Target, a Crp/Fnr family transcriptional regulator from Clostridia: MKKIDSVLQSMPLFKNIQPDKYTNVLSCLNGRIQDYAKGEIIYSLQDPLKSAGIVLAGRVNMSMVSVTGTEHYVQQFDPGDIFGEALACQADPMDNGVLQITAVQKSSILFVCLSHLFMEKALTCPYASQVALNLLKEVVDNNIFLSRKVEILSQKKIRDRIFIYLQSVGRSGNTVNIPFNRQELANFLGVDRSALSRELCLMRDEGMIDFYKNEIILLRNDLIS

Starting design, a 63-residue minibinder: GDDDDFSRREIFELRYFLFGNSRLIRRLFRVIREMIRDGGDTDEEFREILSQAPPLLAKFERQ

Predicted starting complex, target first:
Amino acid sequence: MKKIDSVLQSMPLFKNIQPDKYTNVLSCLNGRIQDYAKGEIIYSLQDPLKSAGIVLAGRVNMSMVSVTGTEHYVQQFDPGDIFGEALACQADPMDNGVLQITAVQKSSILFVCLSHLFMEKALTCPYASQVALNLLKEVVDNNIFLSRKVEILSQKKIRDRIFIYLQSVGRSGNTVNIPFNRQELANFLGVDRSALSRELCLMRDEGMIDFYKNEIILLRNDLIS
Amino acid sequence: GDDDDFSRREIFELRYFLFGNSRLIRRLFRVIREMIRDGGDTDEEFREILSQAPPLLAKFERQ
């Protein structure tokens, strides 16, 4: 198995597509690989993003530079991650600051023209429907994730952010398995790590929850609903 | 303060991506329906995805 095939096989976008078909899929999507040196800018919003990017090797950061010059980190992308999928399909780019995508180390990016799925020629591509389904699933899952984050970040009190988060995560009985360490959870909730730890302890002392490592046990009916 | 401004900008950015995602989802619904008109395994997968999408999208779009 080629190294590229191994990366693509790990991606939900290529689910239910056999590796010996990847060349055909990439041909349909005008796939092209470009290498970037550490620190090189891959994309700036000033130029329209026409292709989504799949990280084959290396590491890429997405950031936003405000009109005042302050840089805001948005997201990091590792091998097997895709960036710009919704942006590359938009017809109306608007000024939301300067969105930058930068290689933080030597990186290889596979660009794919996902907009081709909306063209008439996609009907003649034998794998277009499976790729479109996989893309739909990914965008739906991301939309659910982002909606949750907006709801959480809209709360002023850290306890309310924790409460909404715990209600949204899948659980086994009364036990929620948190897919984040404490720093990652604090980042997700938009709060200080020490403030998160302090609030979790307060909720435990009040008998609302218990916790051990990455497990949180819900002890009150208002949390279990 | 500056931290509050960045938090509000982060929420605005997330909502912008949500609106873009919603438009992409609707375009994908239309395109996929045209592609899998004959049914089969992909039609079943499509219906499963649809069952997950409308409740959350409807909630967001009403805001």

The site centres on a helical stretch of the target from Ala128 to Ser154, where hydrophobic Leu133, Leu136, Val139, Val140, Leu146, Val150 and Leu153 alternate with polar residues such as Asn143 and Lys149. The target's Met64, Cys89, Gln90 and Phe118 flank it. The binder lays its first helix along this surface, while its second helix reaches the region around target Leu133 to Val140. All structures and outcomes here are computed predictions, with nothing measured experimentally.

Trial 1 puts isoleucine in place of Leu18, in the binder's first helix. From what the model says, this likely enhances binding. Leucine rests against target Asn143, Leu146 and Ser147; isoleucine keeps the latter two and makes a backbone hydrogen bond to Asn143. Binder Tyr16 also gains target Met64, so the different branching may seat the helix better. This variant becomes the current lead.

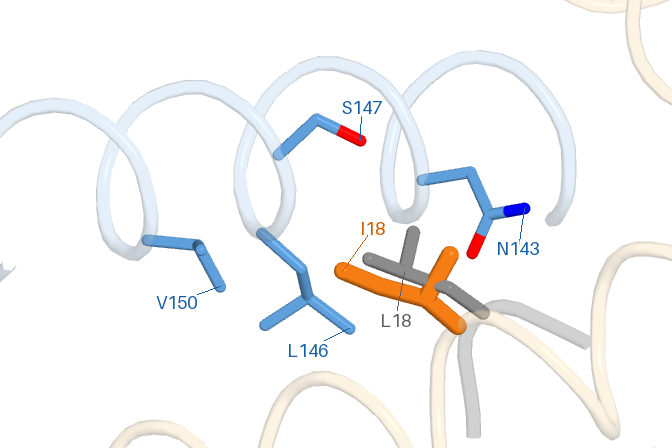
Isoleucine (orange) in place of Leu18 (gray), with target Asn143, Leu146, Ser147 and Val150 in blue. The close-ups each come from a single predicted structure, whose polar contacts are dashed; the description keeps to bonds found in a majority of the models.

Trial 2 puts aspartate in place of both Glu10 and Glu13, in the first helix. The predicted direction for binding is sharply downward. Glu10 forms a salt bridge with target Lys149 and leans on Leu153, whereas Asp10 only grazes target His72 and Leu153. Asp13 keeps a hydrogen bond to target His72 but loses Met64. The charges are unchanged, which suggests that reach matters at one or both positions.

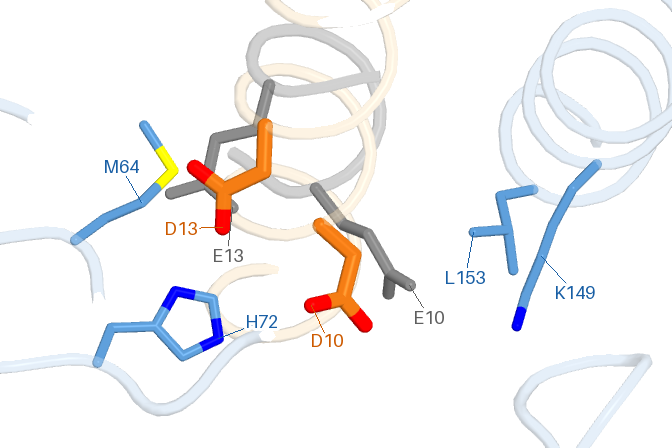
Aspartates in place of Glu10 and Glu13, with target Met64, His72, Lys149 and Leu153.

Trial 3 puts aspartate in place of Leu14 and alanine in place of Arg27, both in the first helix. The prediction places the pair far below the current lead. Leu14 lies against target Lys149 and Val150, and Arg27 against target Phe118, but the variant cannot be positioned reliably. Burying a charge beside valine and uncovering the phenylalanine are both plausible costs.

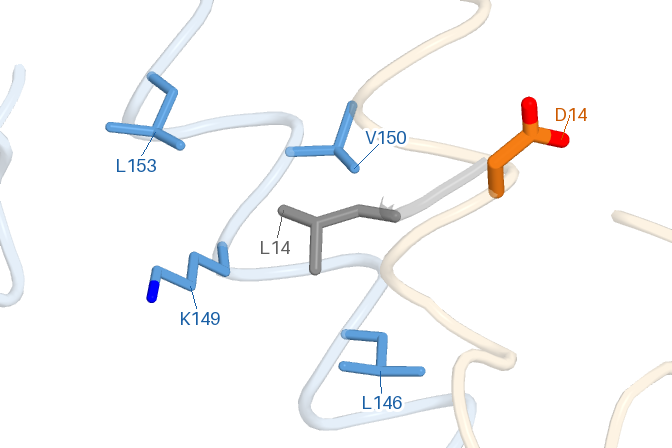
Aspartate in place of Leu14, overlaid on the earlier pose, with target Leu146, Lys149, Val150 and Leu153.

Trial 4, valine in place of Ile11 in the first helix and methionine in place of Glu45 in the second, is a predicted setback. Ile11 touches target Leu153 and Ser154, while the smaller valine reaches only Leu153. Methionine meets target Leu133 as glutamate does, and binder Ile18 loses its backbone hydrogen bond. Thinner packing at position 11 may contribute, though neither substitution is tested alone.

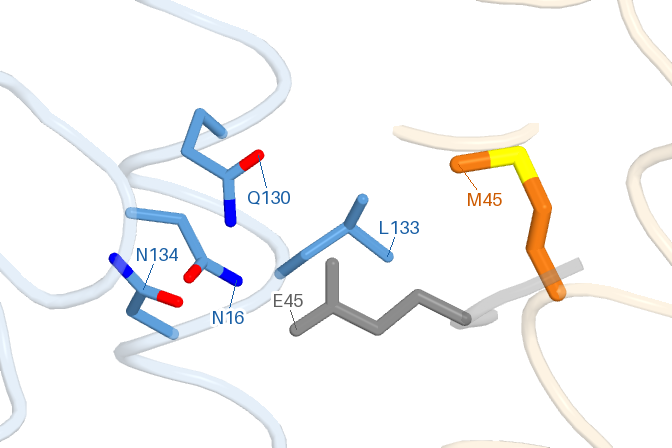
Methionine in place of Glu45, with target Asn16, Gln130, Leu133 and Asn134.

Trial 5 has phenylalanine in place of Arg15 in the first helix and histidine in place of Gln52 in the second. With these in the binder, predicted affinity falls. Phenylalanine keeps arginine's contact with target Val150. Glutamine brushes target Lys137 and Ile144, histidine only Ile144. Binder Tyr16 and Met35 even gain target Val98 and Leu117, respectively, so the contacts do not explain the decline.

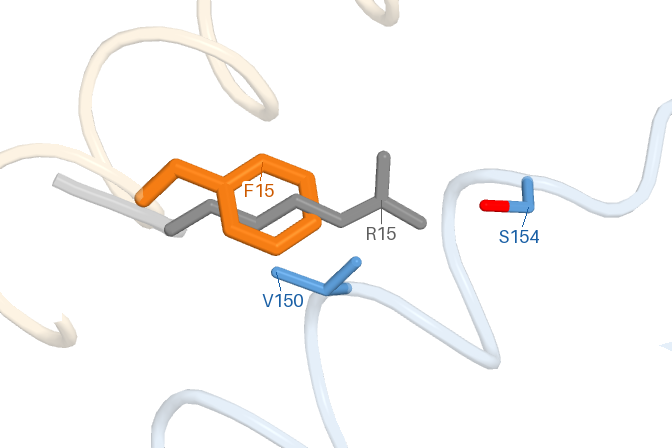
Phenylalanine in place of Arg15, with target Val150 and Ser154.

Trial 6 places arginine at Ile32 in the first helix, and the modelled hold on the target is looser. Isoleucine sits among target Ala132, Leu133 and Leu136; arginine trades these for a hydrogen bond to target Ser129. Despite some new contacts elsewhere, a polar bond seems a poor exchange for covering this hydrophobic patch.

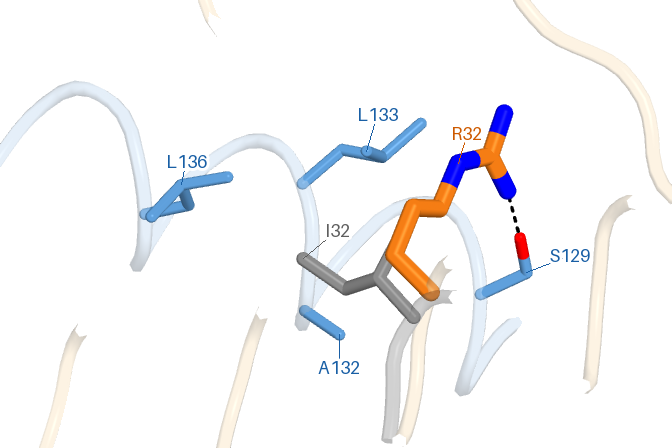
Arginine in place of Ile32, with target Ser129, Ala132, Leu133 and Leu136.

Trial 7 puts serine in place of Ile25, in the first helix. According to the model, this likely diminishes binding greatly. Isoleucine nestles among target Leu136, Val139, Val140 and Asn143, and no trustworthy arrangement emerges with serine. A small polar side chain presumably leaves the hydrophobic centre of the site unfilled.

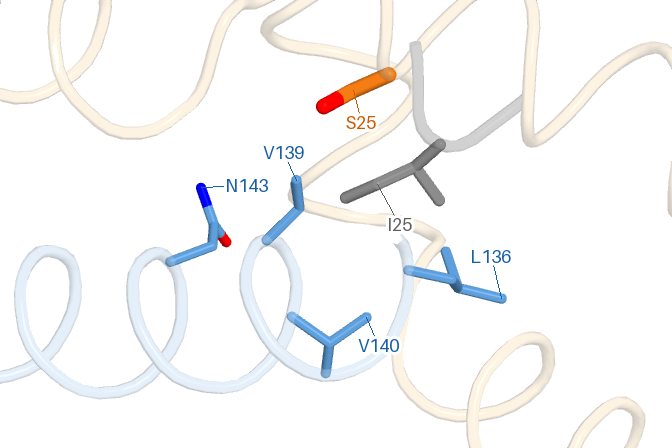
Serine in place of Ile25, with target Leu136, Val139, Val140 and Asn143.

Trial 8 puts tyrosine in place of Ile11, and predicted binding moves downward. The ring contacts target Val150 instead of Leu153 and Ser154. Binder Ile18 also gains Val150 but loses its backbone hydrogen bond. Both valine and tyrosine give up target Ser154, which suggests that isoleucine's size and shape suit this end of the site.

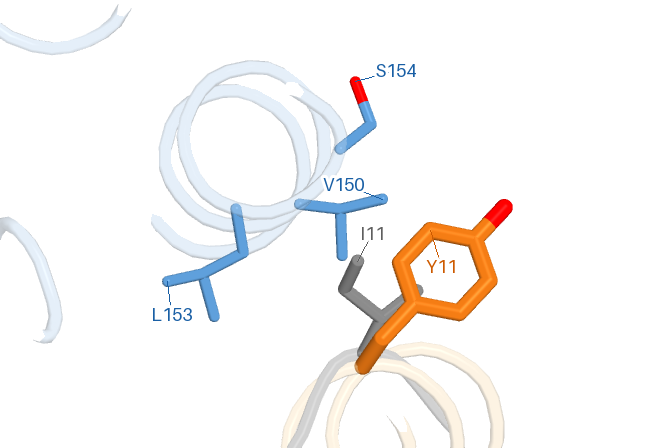
Tyrosine in place of Ile11, with target Val150, Leu153 and Ser154.

Trial 9 puts glycine in place of Leu56, in the second helix. The computation places it about level with the current lead, which is retained. Leucine touches target Val140 and Asn143, while glycine has no lasting contact. Binder Arg23 gains a hydrogen bond to target Gln90, and binder Ile18 loses its own to Asn143. The leucine's packing appears dispensable or readily offset.

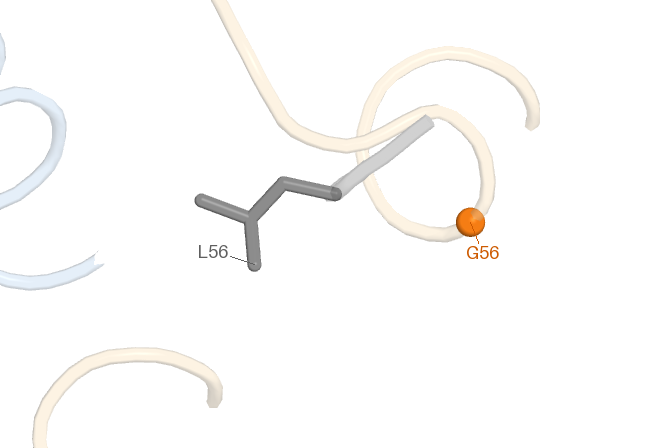
Glycine in place of Leu56, with the earlier binder overlaid on the new pose and no target residue near enough to draw.

Trial 10, lysine in place of Arg15 and isoleucine in place of Leu56, is likely a wash in the model, and neither is kept. Lysine, also long and positive, preserves the contact with target Val150. Isoleucine lets go of target Val140 and Asn143, again suggesting that position 56 contributes little.

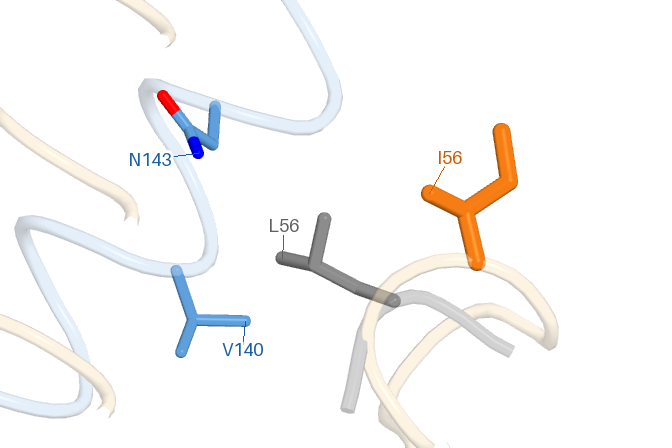
Isoleucine in place of Leu56, with target Val140 and Asn143.

Trial 11 has aspartate in place of Glu10 and leucine in place of Ile18. With both in the binder, predicted affinity falls steeply. Asp10 loses the salt bridge to target Lys149 and the contact with Leu153. Leu18 touches target Asn143, Leu146, Ser147 and Val150 without the backbone hydrogen bond, and binder Tyr16, Phe17 and Ser22 lose contacts. This reverses trial 1, but Asp10 is also common to two large declines, so the missing salt bridge is a reasonable suspect.

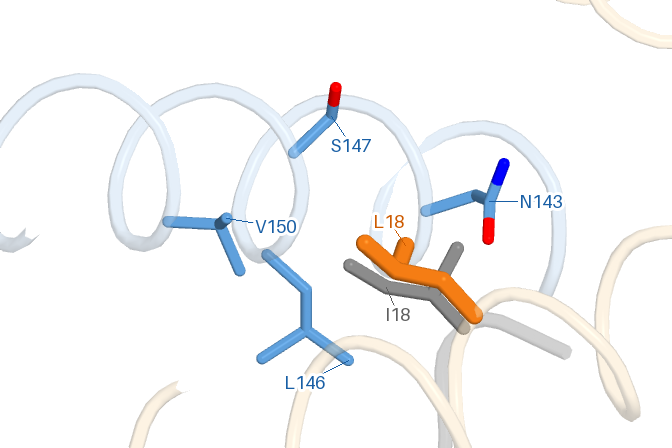
Leucine in place of Ile18, with target Asn143, Leu146, Ser147 and Val150.

Trial 12 puts tryptophan in place of Leu28 and leucine in place of Met35, both in the first helix. The computed hold is much looser. Leu28 fits among target Phe118, Ala132, Leu135 and Leu136, and Met35 lies over target Ala128 and Ser129. The variant yields no dependable complex. Tryptophan may be too bulky for the pocket, although position 35 could share responsibility.

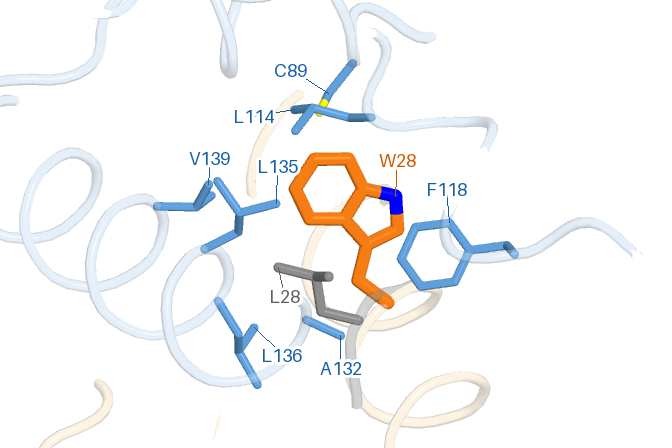
Tryptophan in place of Leu28, with target residues including Phe118, Ala132, Leu135 and Leu136.

Trial 13 puts glutamate in place of Leu56. From what the model says, this likely has little effect on binding, and the current lead stands. Glutamate makes no consistent contact where leucine meets target Val140 and Asn143, while binder Tyr16 gains target Leu87. Tiny, branched and charged residues all seem tolerated here.

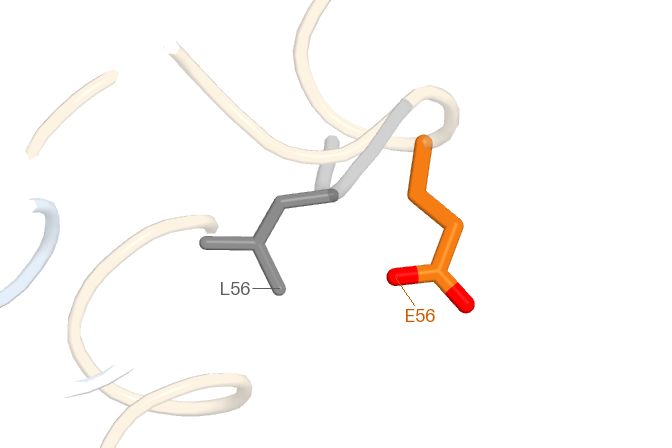
Glutamate in place of Leu56, with the earlier binder overlaid on the new pose and no target residue near enough to draw.

Trial 14 puts leucine in place of Asn21 and histidine in place of Val31, both in the first helix. The expected direction for binding is downward. Leucine keeps target Val139 and Asn143 and adds Ala86 and Asn142, but cannot make asparagine's hydrogen bond to Asn143. Histidine, like valine, meets target Phe118. The lost bond or the more polar neighbour for phenylalanine may outweigh the added packing.

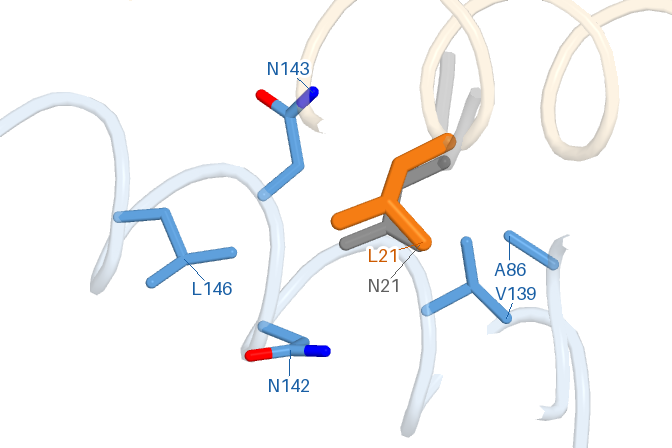
Leucine in place of Asn21, with target Ala86, Val139, Asn142, Asn143 and Leu146.

Trial 15 puts leucine in place of Asp41, in the loop between the helices, and tyrosine in place of Phe46, in the second helix. The prediction places the pair far above the current lead, and both are kept. Asp41 has no stable contact, and leucine only skims target Ser129. Tyrosine gives up phenylalanine's contacts with target Leu133 and Leu136, so local contacts do not explain the gain. Farther away, binder Tyr16 gains target Leu87 and Val98, and binder Arg23 hydrogen bonds to target Gln90, while binder Ile18, Ile32 and Glu45 each lose an interaction. The binder may settle differently, but neither substitution can be credited alone.

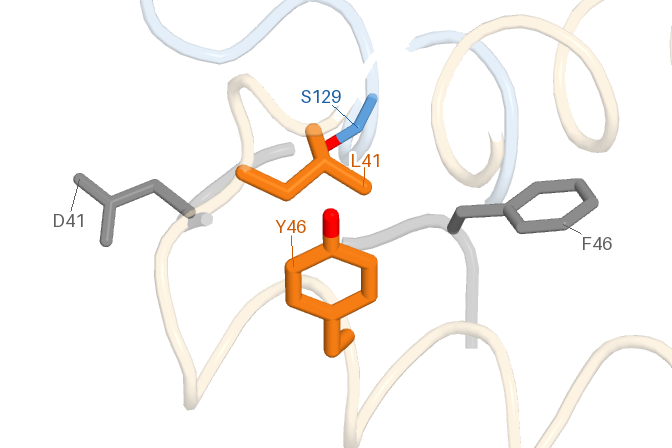
Leucine in place of Asp41 and tyrosine in place of Phe46, with target Ser129 and the earlier binder overlaid on the new pose.

The best design overall carries Ile18, Leu41 and Tyr46, and is predicted to bind far better than the start, with a confidently modelled interface: GDDDDFSRREIFELRYFIFGNSRLIRRLFRVIREMIRDGGLTDEEYREILSQAPPLLAKFERQ

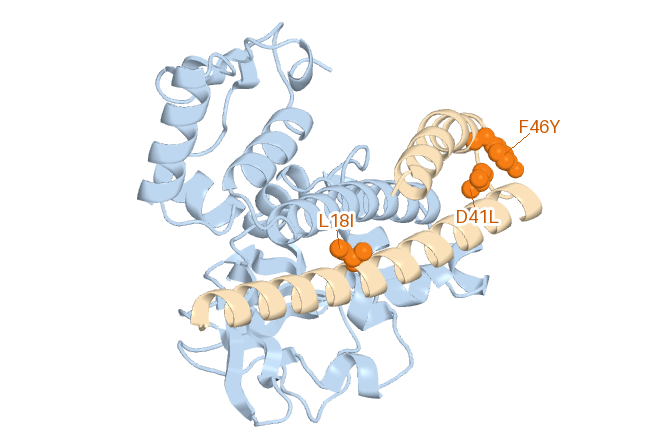
The final complex, with the target pale blue, the binder pale orange and side chains that differ from the start as orange spheres.

The predictions favor a binder whose first helix carries the interface with a row of well-fitted aliphatic side chains. The clearest cases are isoleucines: binder position 25 against target Leu136, Val139 and Val140, position 32 against Ala132 and Leu133, position 18 against Leu146 and Ser147, and position 11 against Leu153. Paired substitutions suggest, less firmly, keeping binder Leu14 and Leu28, a glutamate at 10 long enough to reach target Lys149, and a hydrogen-bonding asparagine at 21 for target Asn143. Binder Leu41 and Tyr46 are favored together despite little direct contact, whereas position 56 is permissive and the backbone hydrogen bond at 18 appears optional. The predictions argue against polar or charged residues in the hydrophobic row, large aromatic rings at 11 and probably 28, and shortening the acidic side chains at 10 and 13.